The binder covered a surface made mostly of loops, with acidic side chains, several glycines and a tyrosine, on a phosphotyrosine protein phosphatase I domain-containing protein from the Parcubacteria group. Every structure and outcome here was computed, and none rests on a binding measurement.

Target sequence: MKILFVCEGNINRSQMASTLFKALVPEAEVLSAGVYADHPGEFLSAVSEGSIAAMKELGFDMSSNIITQLTREMVEAADKVILVGSVPGGSIPEYLKNSVKLETWDVPDPGYGQISIEAARDMILKDVKQLAEKLK

Starting minibinder, 79 residues: QSAFDLELFRLMLRKLREVTRNPERLAQLLRLIERFVRAGSAEERAEARRLFRRFYRELSPEEQEAFNEAYEEYEERRQ

Modelled complex:
Amino acid sequence: MKILFVCEGNINRSQMASTLFKALVPEAEVLSAGVYADHPGEFLSAVSEGSIAAMKELGFDMSSNIITQLTREMVEAADKVILVGSVPGGSIPEYLKNSVKLETWDVPDPGYGQISIEAARDMILKDVKQLAEKLK
Amino acid sequence: QSAFDLELFRLMLRKLREVTRNPERLAQLLRLIERFVRAGSAEERAEARRLFRRFYRELSPEEQEAFNEAYEEYEERRQ
Repeated sequence: MKILFVCEGNINRSQMASTLFKALVPEAEVLSAGVYADHPGEFLSAVSEGSIAAMKELGFDMSSNIITQLTREMVEAADKVILVGSVPGGSIPEYLKNSVKLETWDVPDPGYGQISIEAARDMILKDVKQLAEKLK
Repeated sequence: QSAFDLELFRLMLRKLREVTRNPERLAQLLRLIERFVRAGSAEERAEARRLFRRFYRELSPEEQEAFNEAYEEYEERRQ
């Protein structure tokens, strides 16, 4: 099964969600991307220390994760797509918005200061656990 | 998006003023607020939000926490 986690920037929410889901469902192929990725193609450590530190508290090392721009091809290739929460920086592309594979969560974007990164992590862990249980 | 309400911006300015050691931070935030207020289209508003995101990412941890507190206070007032 191929699952794709999406947020706006791909530096916090979708990175944490994909990492946590992969830990719970190691047999899954897990990807993440941003609708408006922050510095696509770069290592996460070059852009974000907050989500890396928050996940290190749980024993995960995200420093070498790659920041990825969402594409139509990624949505088409996935079996399931999760939009982790709001995208204040712009419109959701039609190929994502109209996808029958799409499930939307309600995690605020910590990149705008709406919640702390740690609070977003904890919300995502709860949602990821529920998703992993549902997909068994 | 409630994240760009004028009341929230006022709280952000106050909280940032209390903690920032960078004299440019208040001016930067005021310019971002002006950009949001003057935005006449959905695309201009989205661009203003993306610029805010970049600004926020460059804040110190203490300055970022002040913004989290501003959001919490804003949401409490709407309750």

At the start, the binder's helix 3 lay across the target's Glu8, Asp38 and two loops, Pro88–Gly90 and Asp109–Gln114. Helix 4 and the N-terminal loop also reached the second of these. Each mutant was made from, and compared with, the best design so far.

## Mutant 1: A46K, R53T

With A46K and R53T, both in helix 3, predicted affinity fell sharply. The binder's Ala46 had only grazed the target's Pro88–Gly90, but Arg53 had formed salt bridges with the target's Asp38 and Asp109 and packed against Glu8 and Tyr112. No reliable pose emerged. Short, neutral threonine cannot supply those ion pairs, a plausible cause, although Lys46 may have contributed.

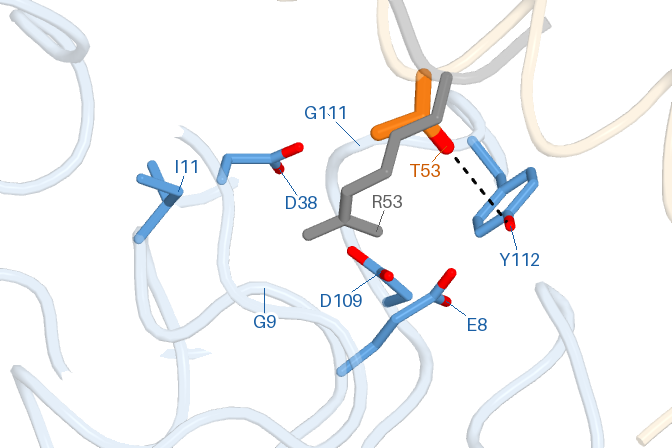
R53T near the target's Glu8, Asp38, Asp109 and Tyr112, with the old side chain gray, the new one orange and target residues blue. Here and below, any dashes link polar atoms that lie close in one sampled model; some don't hold up in repeat predictions, and the text doesn't count them.

## Mutant 2: Y56Q, R57N

Y56Q and R57N brought a large fall in predicted affinity. In helix 3, Tyr56 had rested on the target's Gly111–Gly113, while Arg57 paired with the target's Asp38 and touched Val47. The mutant could not be placed with confidence. Losing the ring, the charge or both could account for this.

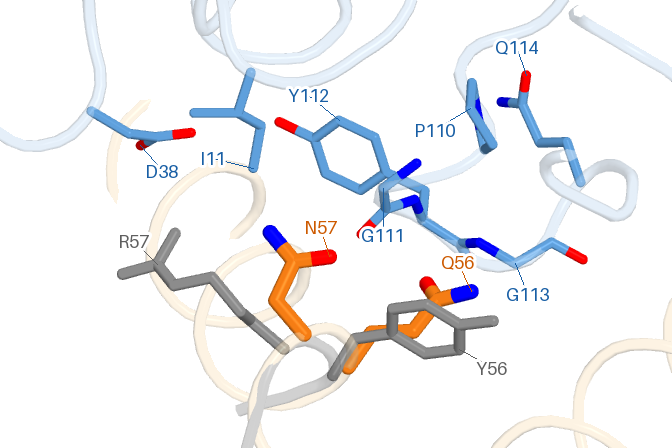
Y56Q and R57N laid onto the earlier pose, near the target's Asp38 and Gly111–Gly113.

## Mutant 3: A3V, R50E

Predicted affinity fell steeply with A3V and R50E, and the pose became uncertain. Ala3, in the binder's N-terminal loop, had only brushed the target's Gln114. Arg50 in helix 3 had packed on the target's Gly89 and hydrogen-bonded to its backbone. Glutamate cannot donate that bond and puts negative charge near an acidic patch, making it the likelier culprit.

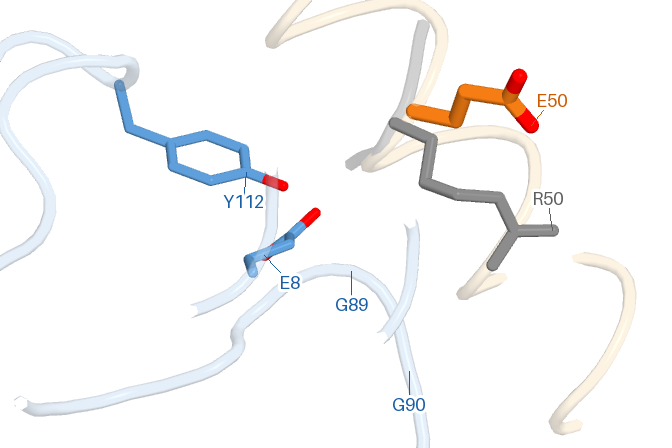
R50E laid onto the earlier pose, near the target's Glu8, Gly89 and Gly90.

## Mutant 4: R53V, N68V

The pair R53V and N68V made predicted affinity fall. Valine could reproduce neither the salt bridges of the binder's Arg53 nor a side-chain hydrogen bond like the one available from Asn68, in helix 4, to the backbone of the target's Gly113. With no dependable pose, the two effects could not be separated.

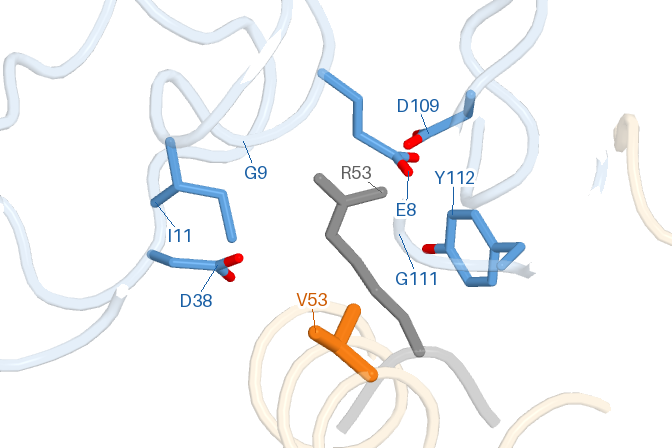
R53V beside the target's Glu8, Asp38, Asp109 and Tyr112.

## Mutant 5: A46T, R50L

A46T with R50L also gave a fall in predicted affinity. Threonine added bulk where the binder's Ala46 had skimmed the target's Pro88–Gly90, and leucine removed Arg50's means of hydrogen-bonding to the target's Gly89. The binding mode was unresolved, but this second loss suggested some value in Arg50.

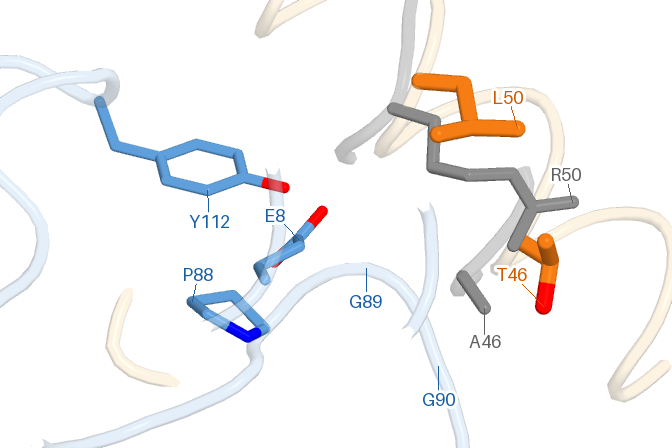
R50L and A46T laid onto the earlier pose, near the target's Pro88–Gly90.

## Mutant 6: A3M, N68V

With A3M and N68V, predicted affinity rose sharply. The long, flexible Met3 reached the target's Pro88, Tyr112 and Gln114, where alanine had made almost no contact. Val68 traded asparagine's hydrogen bond for packing on the target's Gly113 and Ile115, and the binder's Tyr71 lost touch with Gly113. Added nonpolar contact at either position could explain the gain. Since N68V was tolerated here, R53V had probably driven the loss in mutant 4. Both substitutions were carried forward.

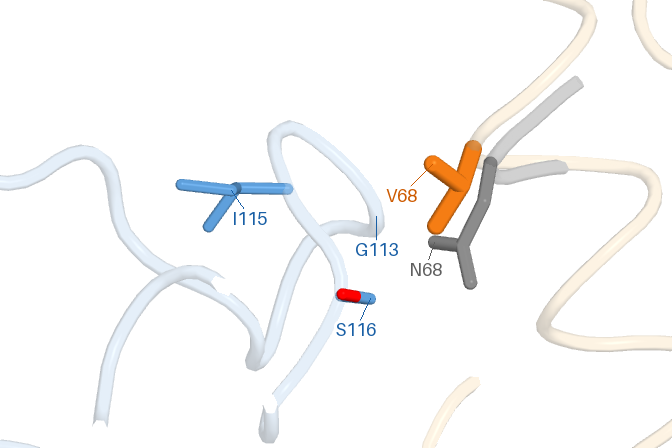
N68V beside the target's Gly113, Ile115 and Ser116.

## Mutant 7: R53Y, Y71D

R53Y and Y71D sent predicted affinity down a long way. In the best design so far, Arg53 formed salt bridges with the target's Glu8, Asp38 and Asp109, and Tyr71 in helix 4 lay against the target's Gln114. No trustworthy pose remained. Removing a cation and adding an anion probably suited this acidic site poorly.

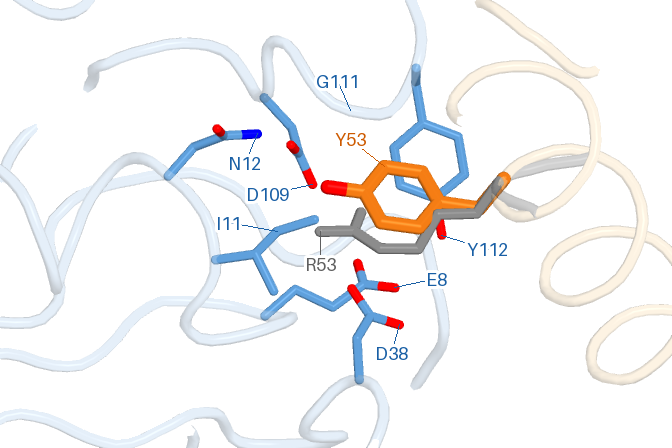
R53Y laid onto the earlier pose, near the target's Glu8, Asp38, Asp109 and Tyr112.

## Mutant 8: Y56S, Y71K

A large fall in predicted affinity followed Y56S and Y71K. The binder's two tyrosines had together covered the target's Gly111–Gln114, and without them the pose was unsettled. Small, polar serine and charged lysine may be poor covers for this loop, though neither was tested alone.

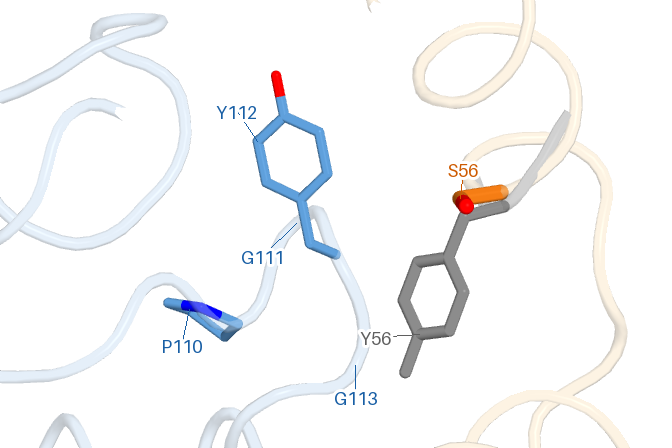
Y56S laid onto the earlier pose, near the target's Pro110–Gly113.

## Mutant 9: A46L, R53Y

For A46L with R53Y, predicted affinity fell heavily. Leu46 packed on the target's Gly89, which alanine had only grazed. Tyr53 fitted against the target's Ile11, Asp38, Gly111 and Tyr112, but arginine's salt bridges were gone, and the binder's Val68 left the target's Ile115. Filling the space at position 53 apparently did not replace the charge.

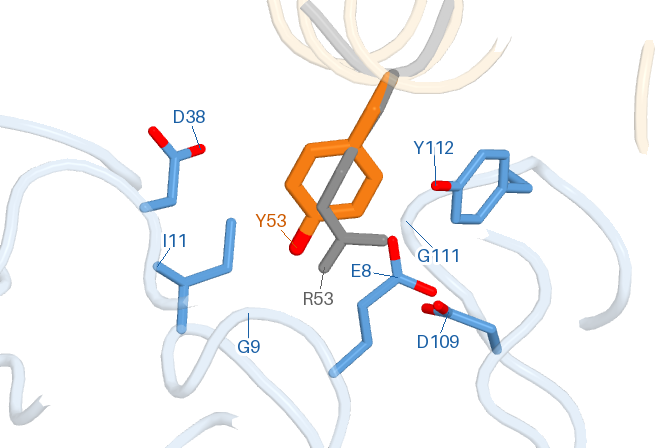
R53Y among the target's Glu8, Ile11, Asp38, Asp109 and Tyr112.

## Mutant 10: M3E, A46L

Predicted affinity fell with M3E and A46L. The binder's Glu3 kept methionine's contact with the target's Pro88 but lost Tyr112 and Gln114, while Leu46 reached the target's Tyr36 and Gly89. The binder's Arg49 and Arg57 gained contacts with the target's Tyr112 and Val47 backbone, respectively, but Val68 again left Ile115. A carboxylate may suit position 3 less well than methionine, although A46L had now appeared in two losses.

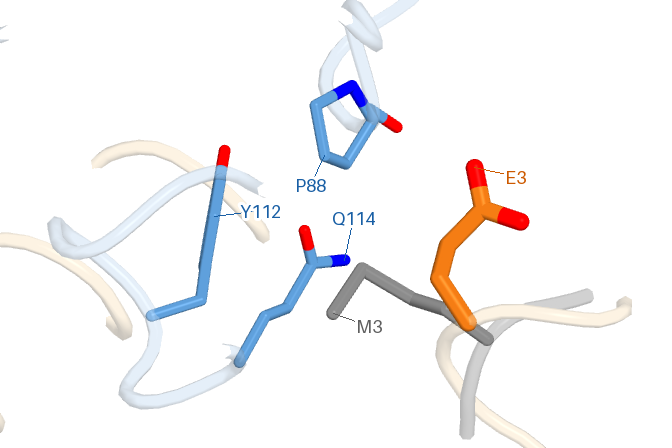
M3E beside the target's Pro88, Tyr112 and Gln114.

## Mutant 11: A46G, R57F

A46G and R57F produced a steep fall in predicted affinity. Gly46 made no lasting contact, and Phe57 only skimmed the target's Ile11, Val47 and Ser48, without arginine's salt bridge to Asp38. The binder shifted, its Arg49 giving up a hydrogen bond to the target's Pro88 backbone for contacts with Glu8, Tyr36 and Tyr112. The lost ion pair may have mattered, as may glycine's tendency to loosen a helix.

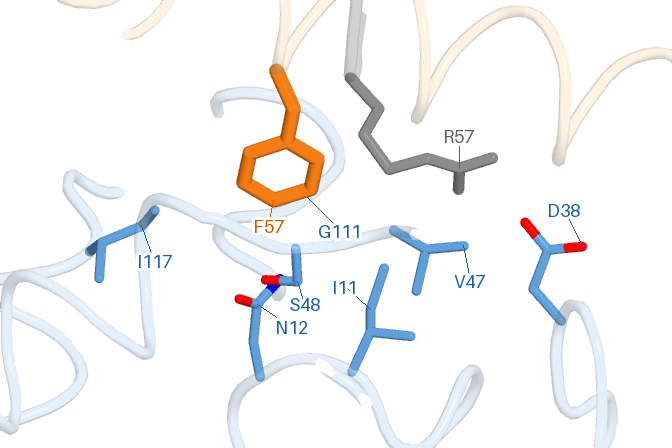
R57F near the target's Ile11, Asp38, Val47 and Ser48.

## Mutant 12: L8Y, A46R, R49L

Together, L8Y, A46R and R49L made predicted affinity rise. In helix 1, Tyr8 came just within reach of the target's Tyr112 and Gln114, where leucine had no steady contact. Arg46 extended to the target's Tyr36. Leu49, in helix 3, exchanged arginine's hydrogen bond and packing at the target's Pro88 for packing on Gly89 and Tyr112.

Elsewhere, the binder's Phe4 gained the target's Pro88, and Arg53 gained Gly111 and a hydrogen bond to Tyr112 while packing less on Glu8. The binder's Met3 and Tyr56 lost Tyr112 and Gly111, respectively. Nonpolar cover from Leu49 may have helped, but no substitution was isolated. All three were kept.

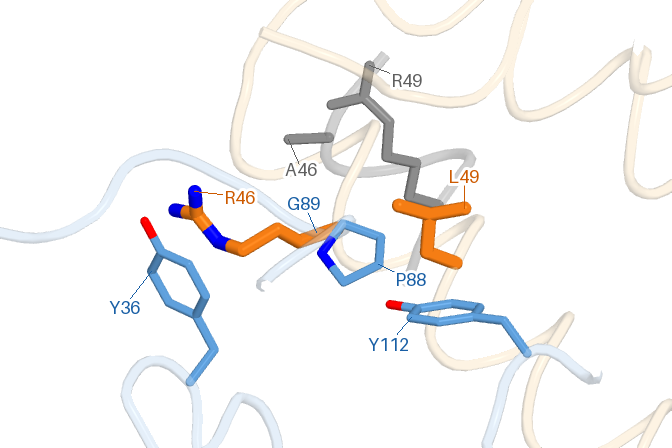
R49L and A46R near the target's Tyr36, Pro88, Gly89 and Tyr112.

## Mutant 13: E34D, F52W, R53K

The combination of E34D, F52W and R53K lowered predicted affinity. Position 34, in helix 2, stayed clear of the target, and Trp52 in helix 3 packed on the target's Tyr112 as phenylalanine had. Lys53 paired with the target's Glu8 and Asp109 instead of Glu8 and Asp38, and lost the hydrogen bond to Tyr112. The binder's Arg46 gained a hydrogen bond to the target's Gly89 backbone, and Tyr56 regained Gly111. These exchanges did not clearly explain the fall.

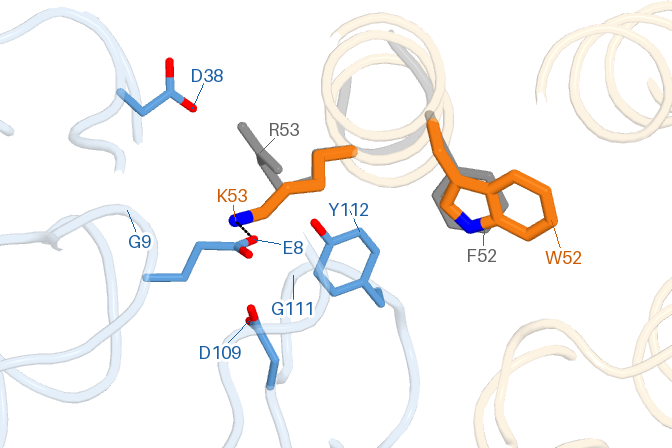
R53K and F52W near the target's Glu8, Asp38, Asp109 and Tyr112.

## Mutant 14: F4M, R57L, V68N

Predicted affinity fell markedly with F4M, R57L and V68N. The binder's Phe4 had packed on the target's Pro88 and Tyr112, whereas Met4 held no steady contact. Asn68 hydrogen-bonded to the target's Gly113 backbone but lacked valine's packing on Ile115. Leu57 merely brushed the target's Ile11 and Val47, as Arg57 did by this stage. A new hydrogen bond from the binder's Arg54 to the target's His39 evidently did not compensate, and lost packing at positions 4 and 68 seemed the likeliest cause.

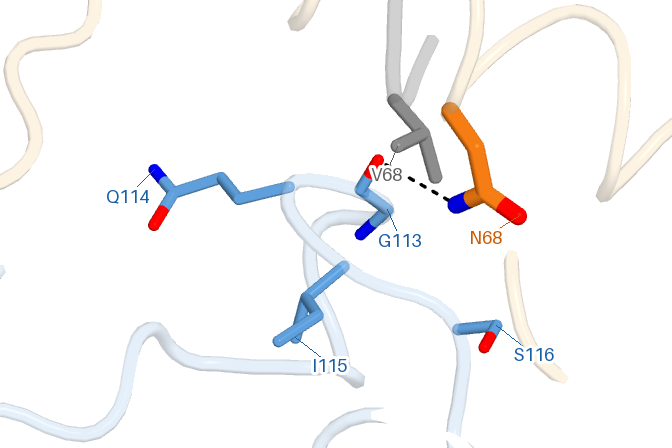
V68N beside the target's Gly113–Ser116.

## Mutant 15: Q1W, Y56M

With Q1W and Y56M came a fall in predicted affinity. The binder's Gln1 had lightly touched the target's Val87, Pro88 and Gly90, and Trp1 found no stable partner. Met56 packed on the target's Tyr112 instead of Gly113. These modest changes left the cause unclear.

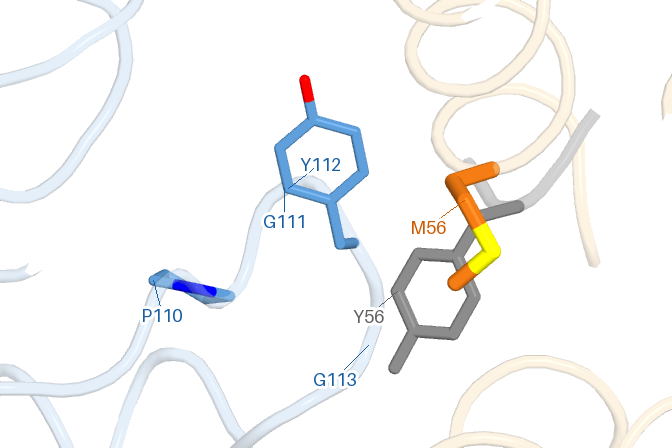
Y56M beside the target's Pro110–Gly113.

## Mutant 16: R53K, Y56V

R53K and Y56V raised predicted affinity. Lys53 lost arginine's hydrogen bond to the target's Tyr112 but kept the salt bridges to Glu8 and Asp38 and the packing on Gly111 and Tyr112. Val56 moved its contact from the target's Gly113 to Tyr112, and the binder's Phe67 took up Gly113. The binder's Ser2 also met the target's Gly89, and Met3 formed a backbone hydrogen bond with Pro88. Compact valine may have let the binder settle closer, since methionine had reached Tyr112 in a mutant that lost ground. Both substitutions were kept.

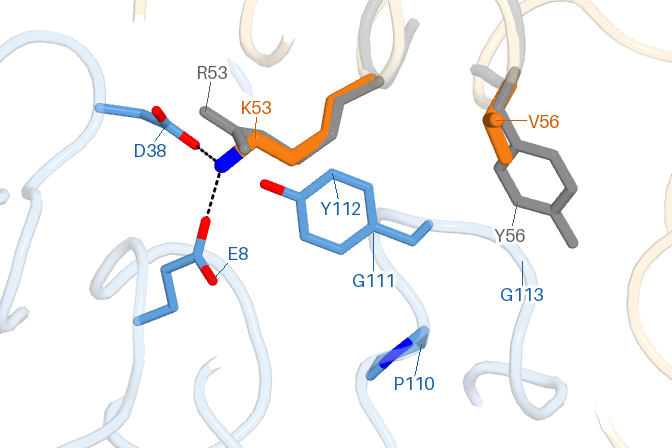
R53K and Y56V near the target's Glu8, Asp38 and Gly111–Gly113.

## The final design

Mutant 16 was the best overall, with a confidently modelled interface and predicted affinity far above the start. It carried A3M, L8Y, A46R, R49L, R53K, Y56V and N68V.

Final sequence: QSMFDLEYFRLMLRKLREVTRNPERLAQLLRLIERFVRAGSAEERREALRLFKRFVRELSPEEQEAFVEAYEEYEERRQ

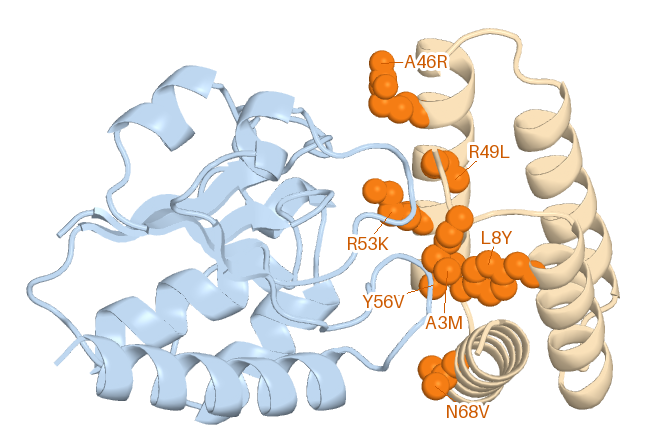
The final complex, with the target pale blue, the binder pale orange and side chains that differ from the start as orange spheres.

## What the target wants

The predictions favored a long, positive side chain at binder position 53, facing the target's Glu8 and Asp38. Arginine and lysine both served, while every mutant with a neutral residue there lost ground. They also favored nonpolar cover around the target's Tyr112, supplied by the binder's Phe4, Leu49, Phe52 and Val56.

At the edges, the favored design placed Met3 on the target's Pro88, Val68 on Ile115, Phe67 on Gly113, Arg46 on Tyr36, and Tyr8 and Tyr71 at Gln114. Changes to avoid, on these predictions, included small polar residues at binder position 56, acidic ones at 3, 50 or 71, and loss of Phe4, Arg50 or Arg57. Because substitutions always came in groups, each single-position preference remained an inference.